Minibinder variants against a Caudoviricetes 8-oxo-dGTP diphosphatase

Target sequence: MEKRGVYAIIRNTATGDVLLARRSAKVNNAGTWNLPGGRLDSGEKAAVALRRELAEELGWHTIKSEPWKRIKADKLDADRVYVLINLTHVPPITLNDEHDRFLWIQPQMLRLFQTNPPTKHFLSTVNVLEVLNHG

Starting binder, 82 residues: MPLPPDVQILLKSETLEYDEDGEVKRATIEFVATAPGHPPFTRRFVYDADEENGKGKTVDVYIDDALERFAAQYLAARAAAQ

Backbone model:
Amino acid sequence: MEKRGVYAIIRNTATGDVLLARRSAKVNNAGTWNLPGGRLDSGEKAAVALRRELAEELGWHTIKSEPWKRIKADKLDADRVYVLINLTHVPPITLNDEHDRFLWIQPQMLRLFQTNPPTKHFLSTVNVLEVLNHG
Amino acid sequence: MPLPPDVQILLKSETLEYDEDGEVKRATIEFVATAPGHPPFTRRFVYDADEENGKGKTVDVYIDDALERFAAQYLAARAAAQ
Repeated sequence: MEKRGVYAIIRNTATGDVLLARRSAKVNNAGTWNLPGGRLDSGEKAAVALRRELAEELGWHTIKSEPWKRIKADKLDADRVYVLINLTHVPPITLNDEHDRFLWIQPQMLRLFQTNPPTKHFLSTVNVLEVLNHG
Repeated sequence: MPLPPDVQILLKSETLEYDEDGEVKRATIEFVATAPGHPPFTRRFVYDADEENGKGKTVDVYIDDALERFAAQYLAARAAAQ
């Protein structure tokens, strides 16, 4: 059974593009692309977990949680938290060993990728262009 | 092949064509690499499910292969510009 998770839709506001990262051979679903994020630790709040995951996965140790916005939609799994993060300046990305590549992707192309279950759920459930236009 | 952390790669599409089942039949995609102090580097790739370049591949597999070729082309071009 999947436990609670938090995942970031990270948008570069200068280009409108969204970040996906390709999972390495060291993790499950290797070779699929995902929204950065991961499972919450026991008792951990979603924003705390997301900051920890972004530090671990992308090397972003000082990113502020304001103005992160939780994305809400009727069909999203209650156990998965999706957060929109709009960045006007993108810090350098240093991947840990859980991912081997990252890519900034035009939003309408996101569905072309083979993605891991939390990312696939989001992309199949949410109108991404509508979310990005209102966020 | 690792890229320097100052490099950003963007993926755009110029065209996307779908078959009757909603699967991608043909795509013209563009990768753009940017880095501070370096000119933008751009290459176009064409996926066609009915042609040799795409036969037996889904578009996601093609994009992964093209990304790796693009990354190598960028690093070679960056090295040659020294």

The site centres on the target strand carrying R101, L103 and W104, which pairs with the binder's first strand through backbone hydrogen bonds. The binder's first helix lies alongside, reaching target R22, W33 and F113, and target M109 and L112 sit on a nearby helix. All structures and binding outcomes here are computed, and none has been measured.

1. E68A is predicted to make the binder bind much worse than the start. Binder E68, on the first helix, forms salt bridges with target R22 and R101. Alanine has neither the charge nor the reach for them, and the mutant has no reliable placement on the target. This suggests that the charge pairing helps anchor the helix.

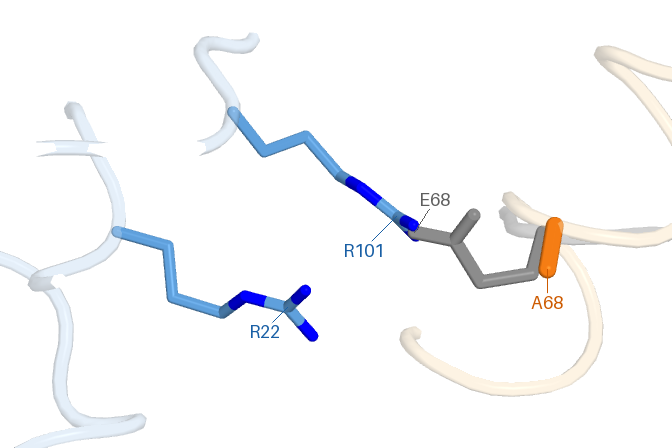
E68A is shown with target R22 and R101, with the old side chain in gray, the new one in orange and target residues in blue. These views use one predicted model apiece and draw its polar contacts as dashes; only those that persist from model to model count as bonds in the text.

2. V59E is flagged for a large predicted affinity loss against the start. Binder V59, on the first helix, only grazes target L112, yet with glutamate there the binding mode becomes uncertain. A charge beside that leucine may be costly, but so slight a contact does not explain the size of the loss.

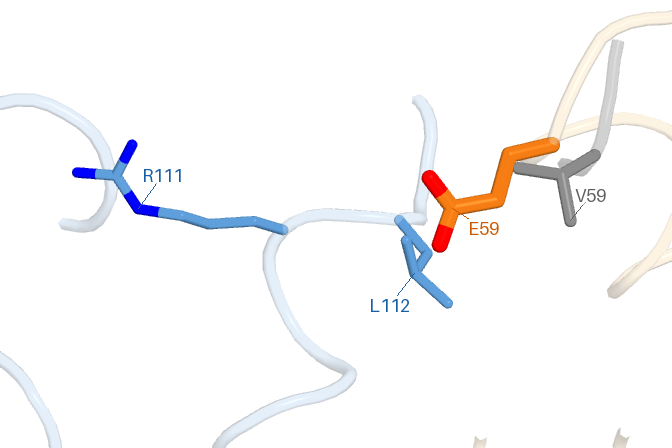
V59E is laid onto the earlier pose, near target R111 and L112.

3. Consider P5K/Y62S, which badly hurts predicted binding. Binder P5, in the opening loop, brushes target P92, I93 and T94, while binder Y62, on the first helix, has no lasting contact. No convincing complex emerges. The contacts offer little explanation, though either change could disturb the binder's own shape.

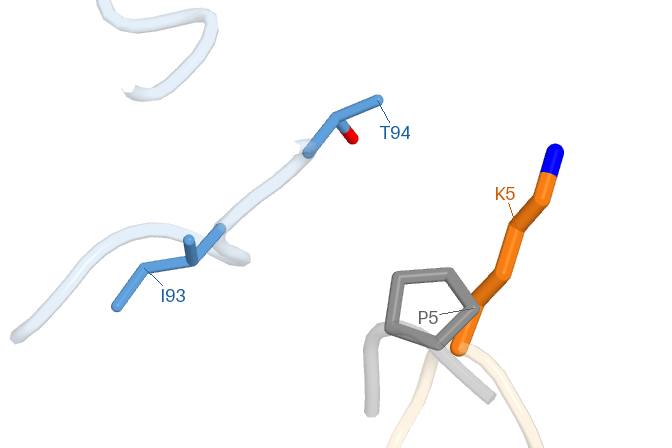
P5K is laid onto the earlier pose, beside target I93 and T94.

4. If you make M1Q/I63K in the starting binder, predicted binding falls sharply. Binder M1 hydrogen-bonds to target R101 through its backbone, which glutamine could also do, and binder I63 rests against target F113. The mutant cannot be placed with confidence. A lysine charge against that aromatic ring is the likelier cause, but the changes are not tested separately.

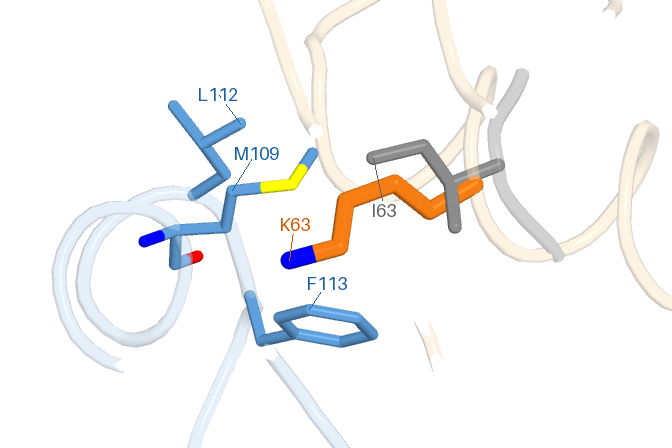
I63K is overlaid on the earlier pose with target M109, L112 and F113.

5. L11R makes the binder bind far worse in the prediction, so the start remains the best design so far. Binder L11, on the first strand, makes backbone hydrogen bonds with target W104 and Q106 and nestles among target L103, M109 and F113. Arginine leaves the complex ill-defined, probably because this nonpolar patch offers no partner for its charge.

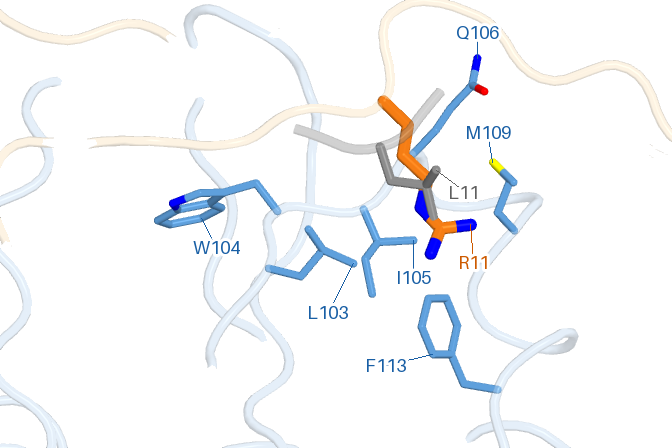
L11R is overlaid on the earlier pose among target L103, W104, Q106, M109 and F113.

6. L10R is flagged for a large predicted affinity gain over the start. Binder L10, on the first strand, touches only target W104. Arginine keeps that contact, reaches target T15 and D17, and forms a salt bridge with D17, while binder K12 comes to rest on target Q106. A longer, flexible side chain seems to suit this spot, where it can lie along the tryptophan and bring its tip to polar neighbours. This mutant becomes the best design so far.

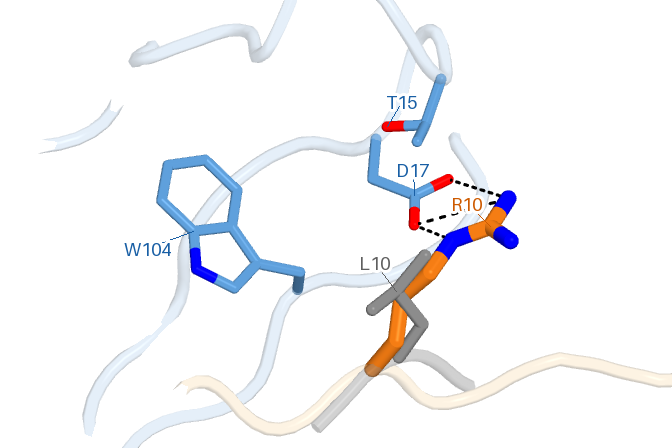
L10R is shown with target T15, D17 and W104.

7. Take F31V/D64N, which greatly weakens predicted binding relative to the L10R design. Binder F31, on the second strand, leans on target L103, a contact the smaller valine loses. On the binder helix, N64 keeps the hydrogen bond that D64 makes to target W33 but lacks its salt bridge to target R22. Binder Q8 and L67 also let go of target P91 and R101, respectively, although binder D60 gains contact with target F113 and Q114. Lost packing, lost charge or both could be responsible.

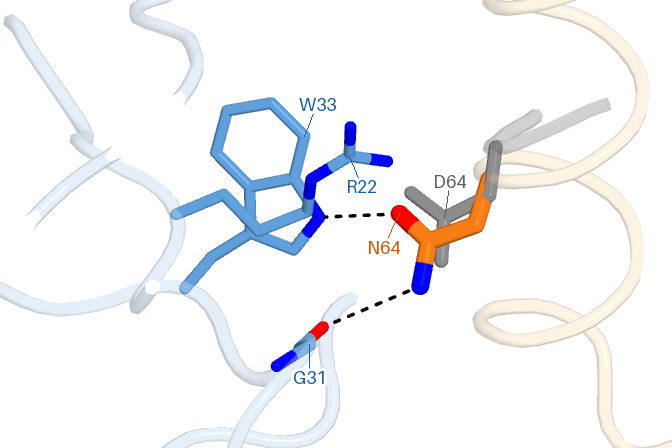
D64N is shown with target R22, G31 and W33.

8. If you make E68W in the L10R design, predicted binding drops steeply. Tryptophan cannot replace the salt bridges from binder E68 to target R22 and R101, and no dependable bound arrangement is found. Since both small and bulky neutral residues fare badly here, the negative charge is probably what counts.

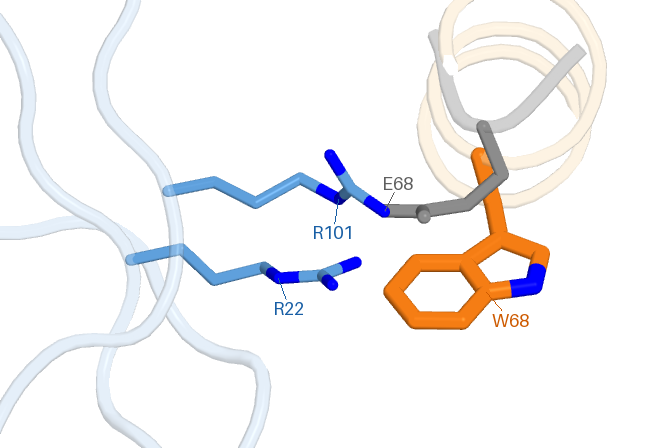
E68W is shown beside target R22 and R101.

9. M1W/P5K is predicted to make the binder bind worse than the L10R design. Binder W1 lies against target R101 but loses the backbone hydrogen bond that M1 makes to it. Binder K5, like proline, only skims target P92, I93 and T94. Farther along, binder S13 loses its hold on target Q106 and M109, and binder K12 trades packing against Q106 for a backbone hydrogen bond. The loop changes may shift the strand, but neither can be blamed alone.

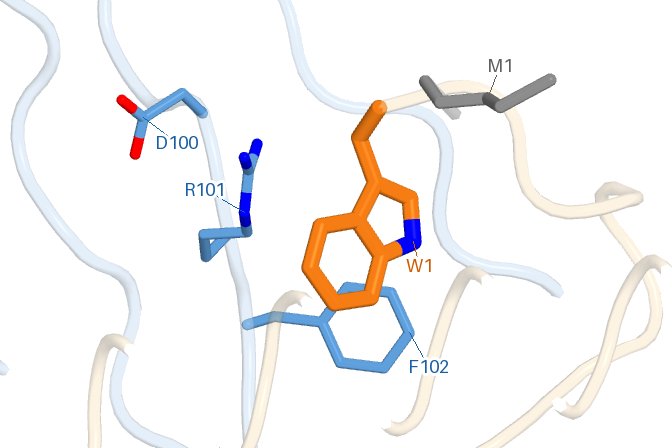
M1W is shown near target D100, R101 and F102, with the old binder laid onto the new pose.

10. L3I/L67R is flagged for a large predicted affinity loss, leaving the L10R design in front. Binder L3, in the opening loop, hardly meets target R101, whereas binder L67, on the helix, fits against target W33, R101 and L103. The mutant has no well-defined position on the target. Arginine at 67 would replace nonpolar packing with a positive charge beside R101, a plausible cause, although L3I may contribute.

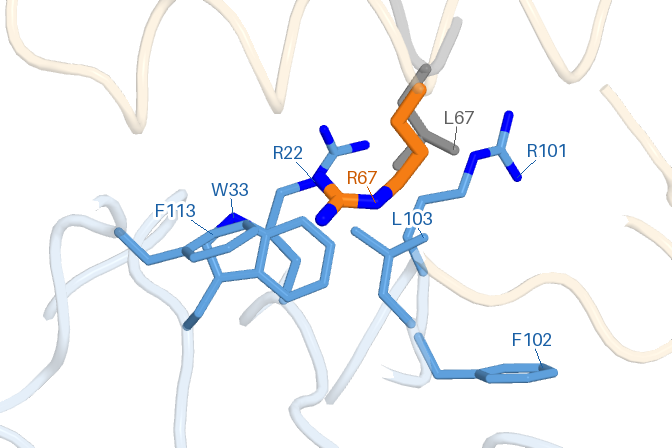
L67R is laid onto the earlier pose among target R22, W33, R101 and L103.

11. Turn to R10M/S13Y, which improves predicted binding over the L10R design. Both changes lie on the first strand. Binder M10 stays against target W104 but gives up target T15 and D17, so the salt bridge is dispensable in this combination. Binder Y13 keeps serine's backbone hydrogen bond to target Q106 and its contact with target M109, and adds packing against target Q106 and Q108. That broader surface may help, but the changes are not separated. Both are carried forward.

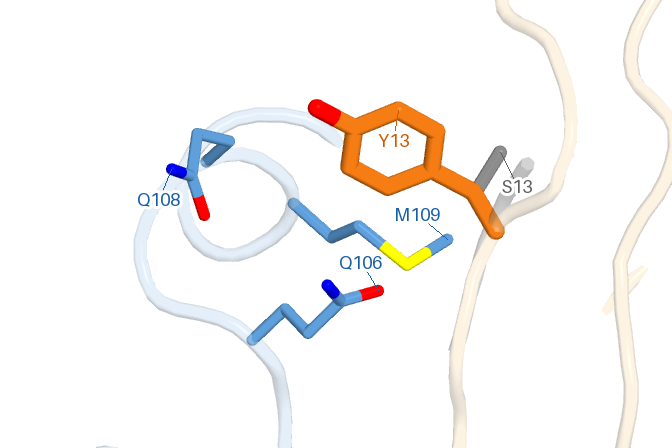
S13Y is shown with target Q106, Q108 and M109.

12. If you add E14I/D60P to that design, predicted binding goes up. Binder E14, on the first strand, has no persistent contact, whereas isoleucine settles against target L112. Binder D60 only skirts target L112, F113 and Q114, while proline, which often suits the first turn of a helix, sits against Q114. Binder I63 also reaches L112. Binder Y13 releases target Q106 and Q108, and binder K12 takes over the backbone hydrogen bond to Q106. Better nonpolar coverage around L112 may explain the pair's gain, and both changes join the best design so far.

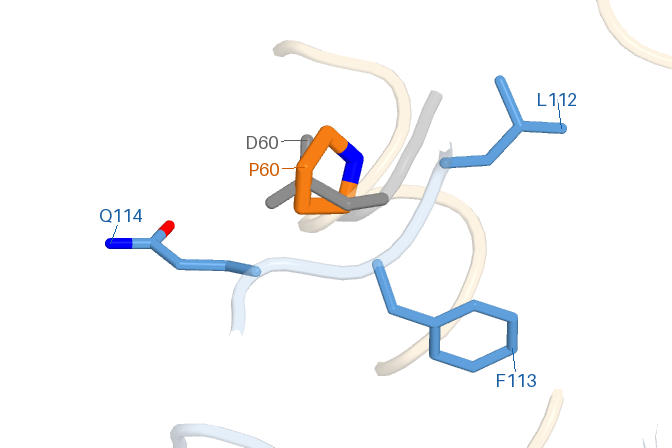
D60P is shown with target L112, F113 and Q114.

13. Q8K/M10I makes modelled binding far worse than in the best design so far. Binder Q8, on the first strand, hydrogen-bonds to target W104 and the backbone of target P91. Lysine replaces those bonds with packing against target V90 and W104. Binder I10 only brushes target D17 and W104, losing methionine's firmer contact with the tryptophan, although binder L11 gains target I105. The missing amide, the shorter branched side chain at 10, or both may account for the drop.

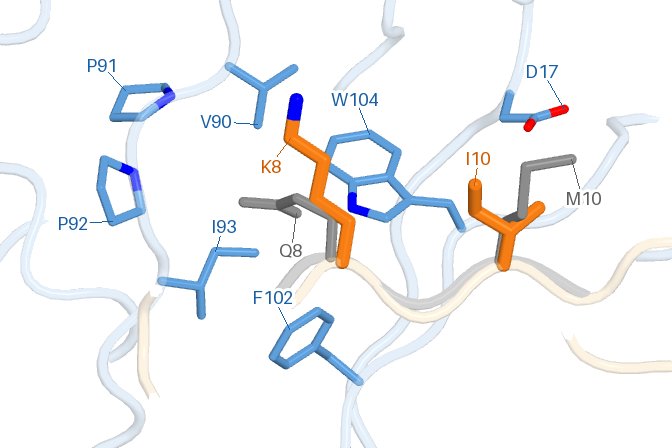
Q8K/M10I is shown with target D17, V90, P91 and W104.

14. L11H/I63T is flagged for a large predicted affinity loss against the best design so far. Binder L11 contacts target M109 and F113, and binder I63 contacts target L112 and F113, so strand and helix converge on one hydrophobic patch. With more polar residues at both positions, the binder finds no trustworthy placement. This fits the L11R result, though the share of each change is unknown.

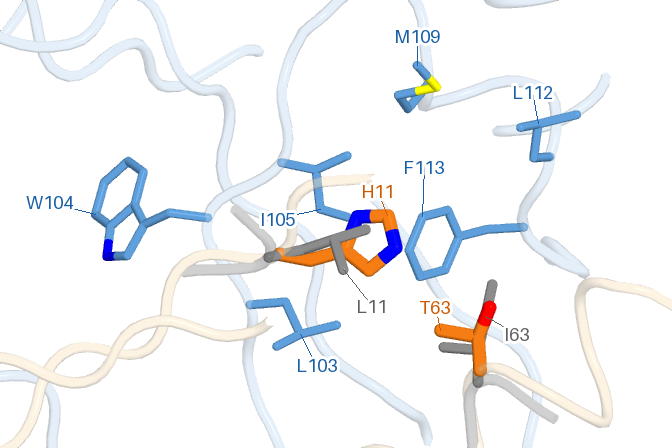
L11H/I63T is laid onto the earlier pose with target L103, M109, L112 and F113.

15. Consider Y13M, which leaves predicted binding about the same. In the best design so far, binder Y13 only grazes target M109, and methionine makes no sustained contact. Binder L11 loses its packing with target M109, as does binder P60 with target Q114, at no evident cost. The tyrosine ring appears to add little in this setting, and the change is not carried forward.

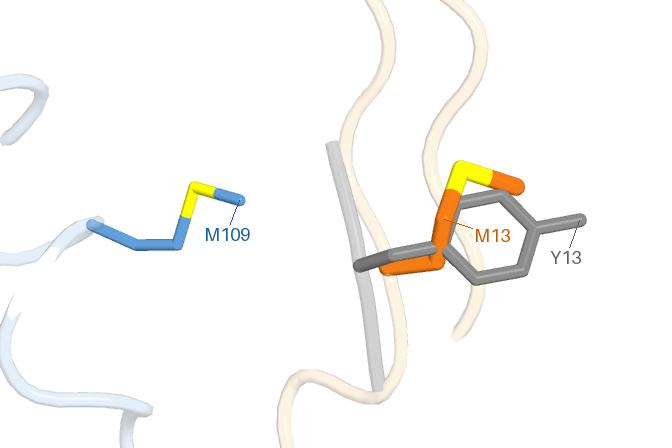
Y13M is shown beside target M109.

16. If you make I14L/A71E in the best design so far, predicted binding goes down. Binder L14 meets target L112 as isoleucine does. On the helix, binder A71 scarcely reaches target R101, while glutamate lies against it and forms a salt bridge. However, binder E68 loses its salt bridge to target R22, binder M1 its hydrogen bond to R101, and binder I63 its contact with L112. The added acid may disturb the existing polar network, or leucine may alter the packing. Neither change is kept.

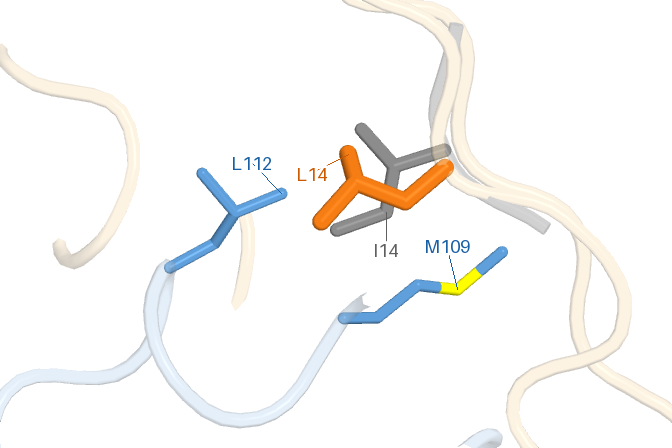
I14L is shown with target M109 and L112.

The best design overall is mutant 12, which carries L10M/S13Y/E14I/D60P relative to the start. It is predicted to bind far better than the start, and its interface is modelled with confidence.

Final sequence: MPLPPDVQIMLKYITLEYDEDGEVKRATIEFVATAPGHPPFTRRFVYDADEENGKGKTVPVYIDDALERFAAQYLAARAAAQ

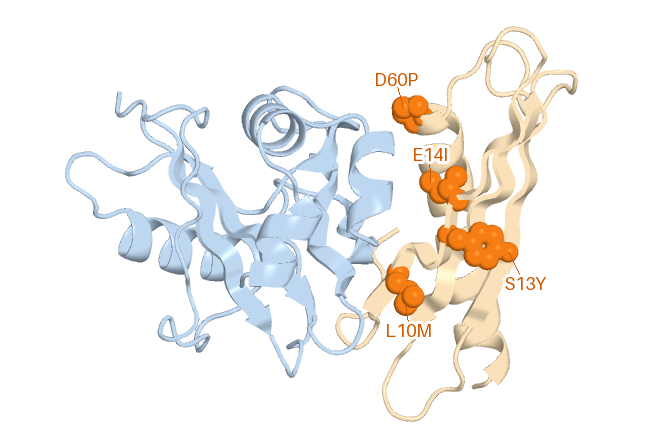
The whole final complex is shown with the target in pale blue, the binder in pale orange and the side chains that differ from the start as orange spheres.

The predictions favor a binder whose I9 and L11 pair through the backbone with target W104, backed by nonpolar side chains. Binder L11, I14 and I63 cover the patch formed by target M109, L112 and F113, binder I9 and F31 meet target L103, and binder L67 lies against target W33 and R101. They also favor an acid at binder 68, facing target R22 and R101. Keeping binder D64 and Q8 for their polar bonds, and using I14 with P60, is supported only by paired changes. Binder position 10 does best with a long, flexible residue such as arginine or methionine, while position 13 accepts tyrosine or methionine.

The predictions argue against neutralizing binder E68, putting arginine at 11 or putting glutamate at 59. On the less direct evidence of paired changes, they also discourage polar or charged residues at binder 63 and 67, isoleucine at 10 and an extra acid at 71.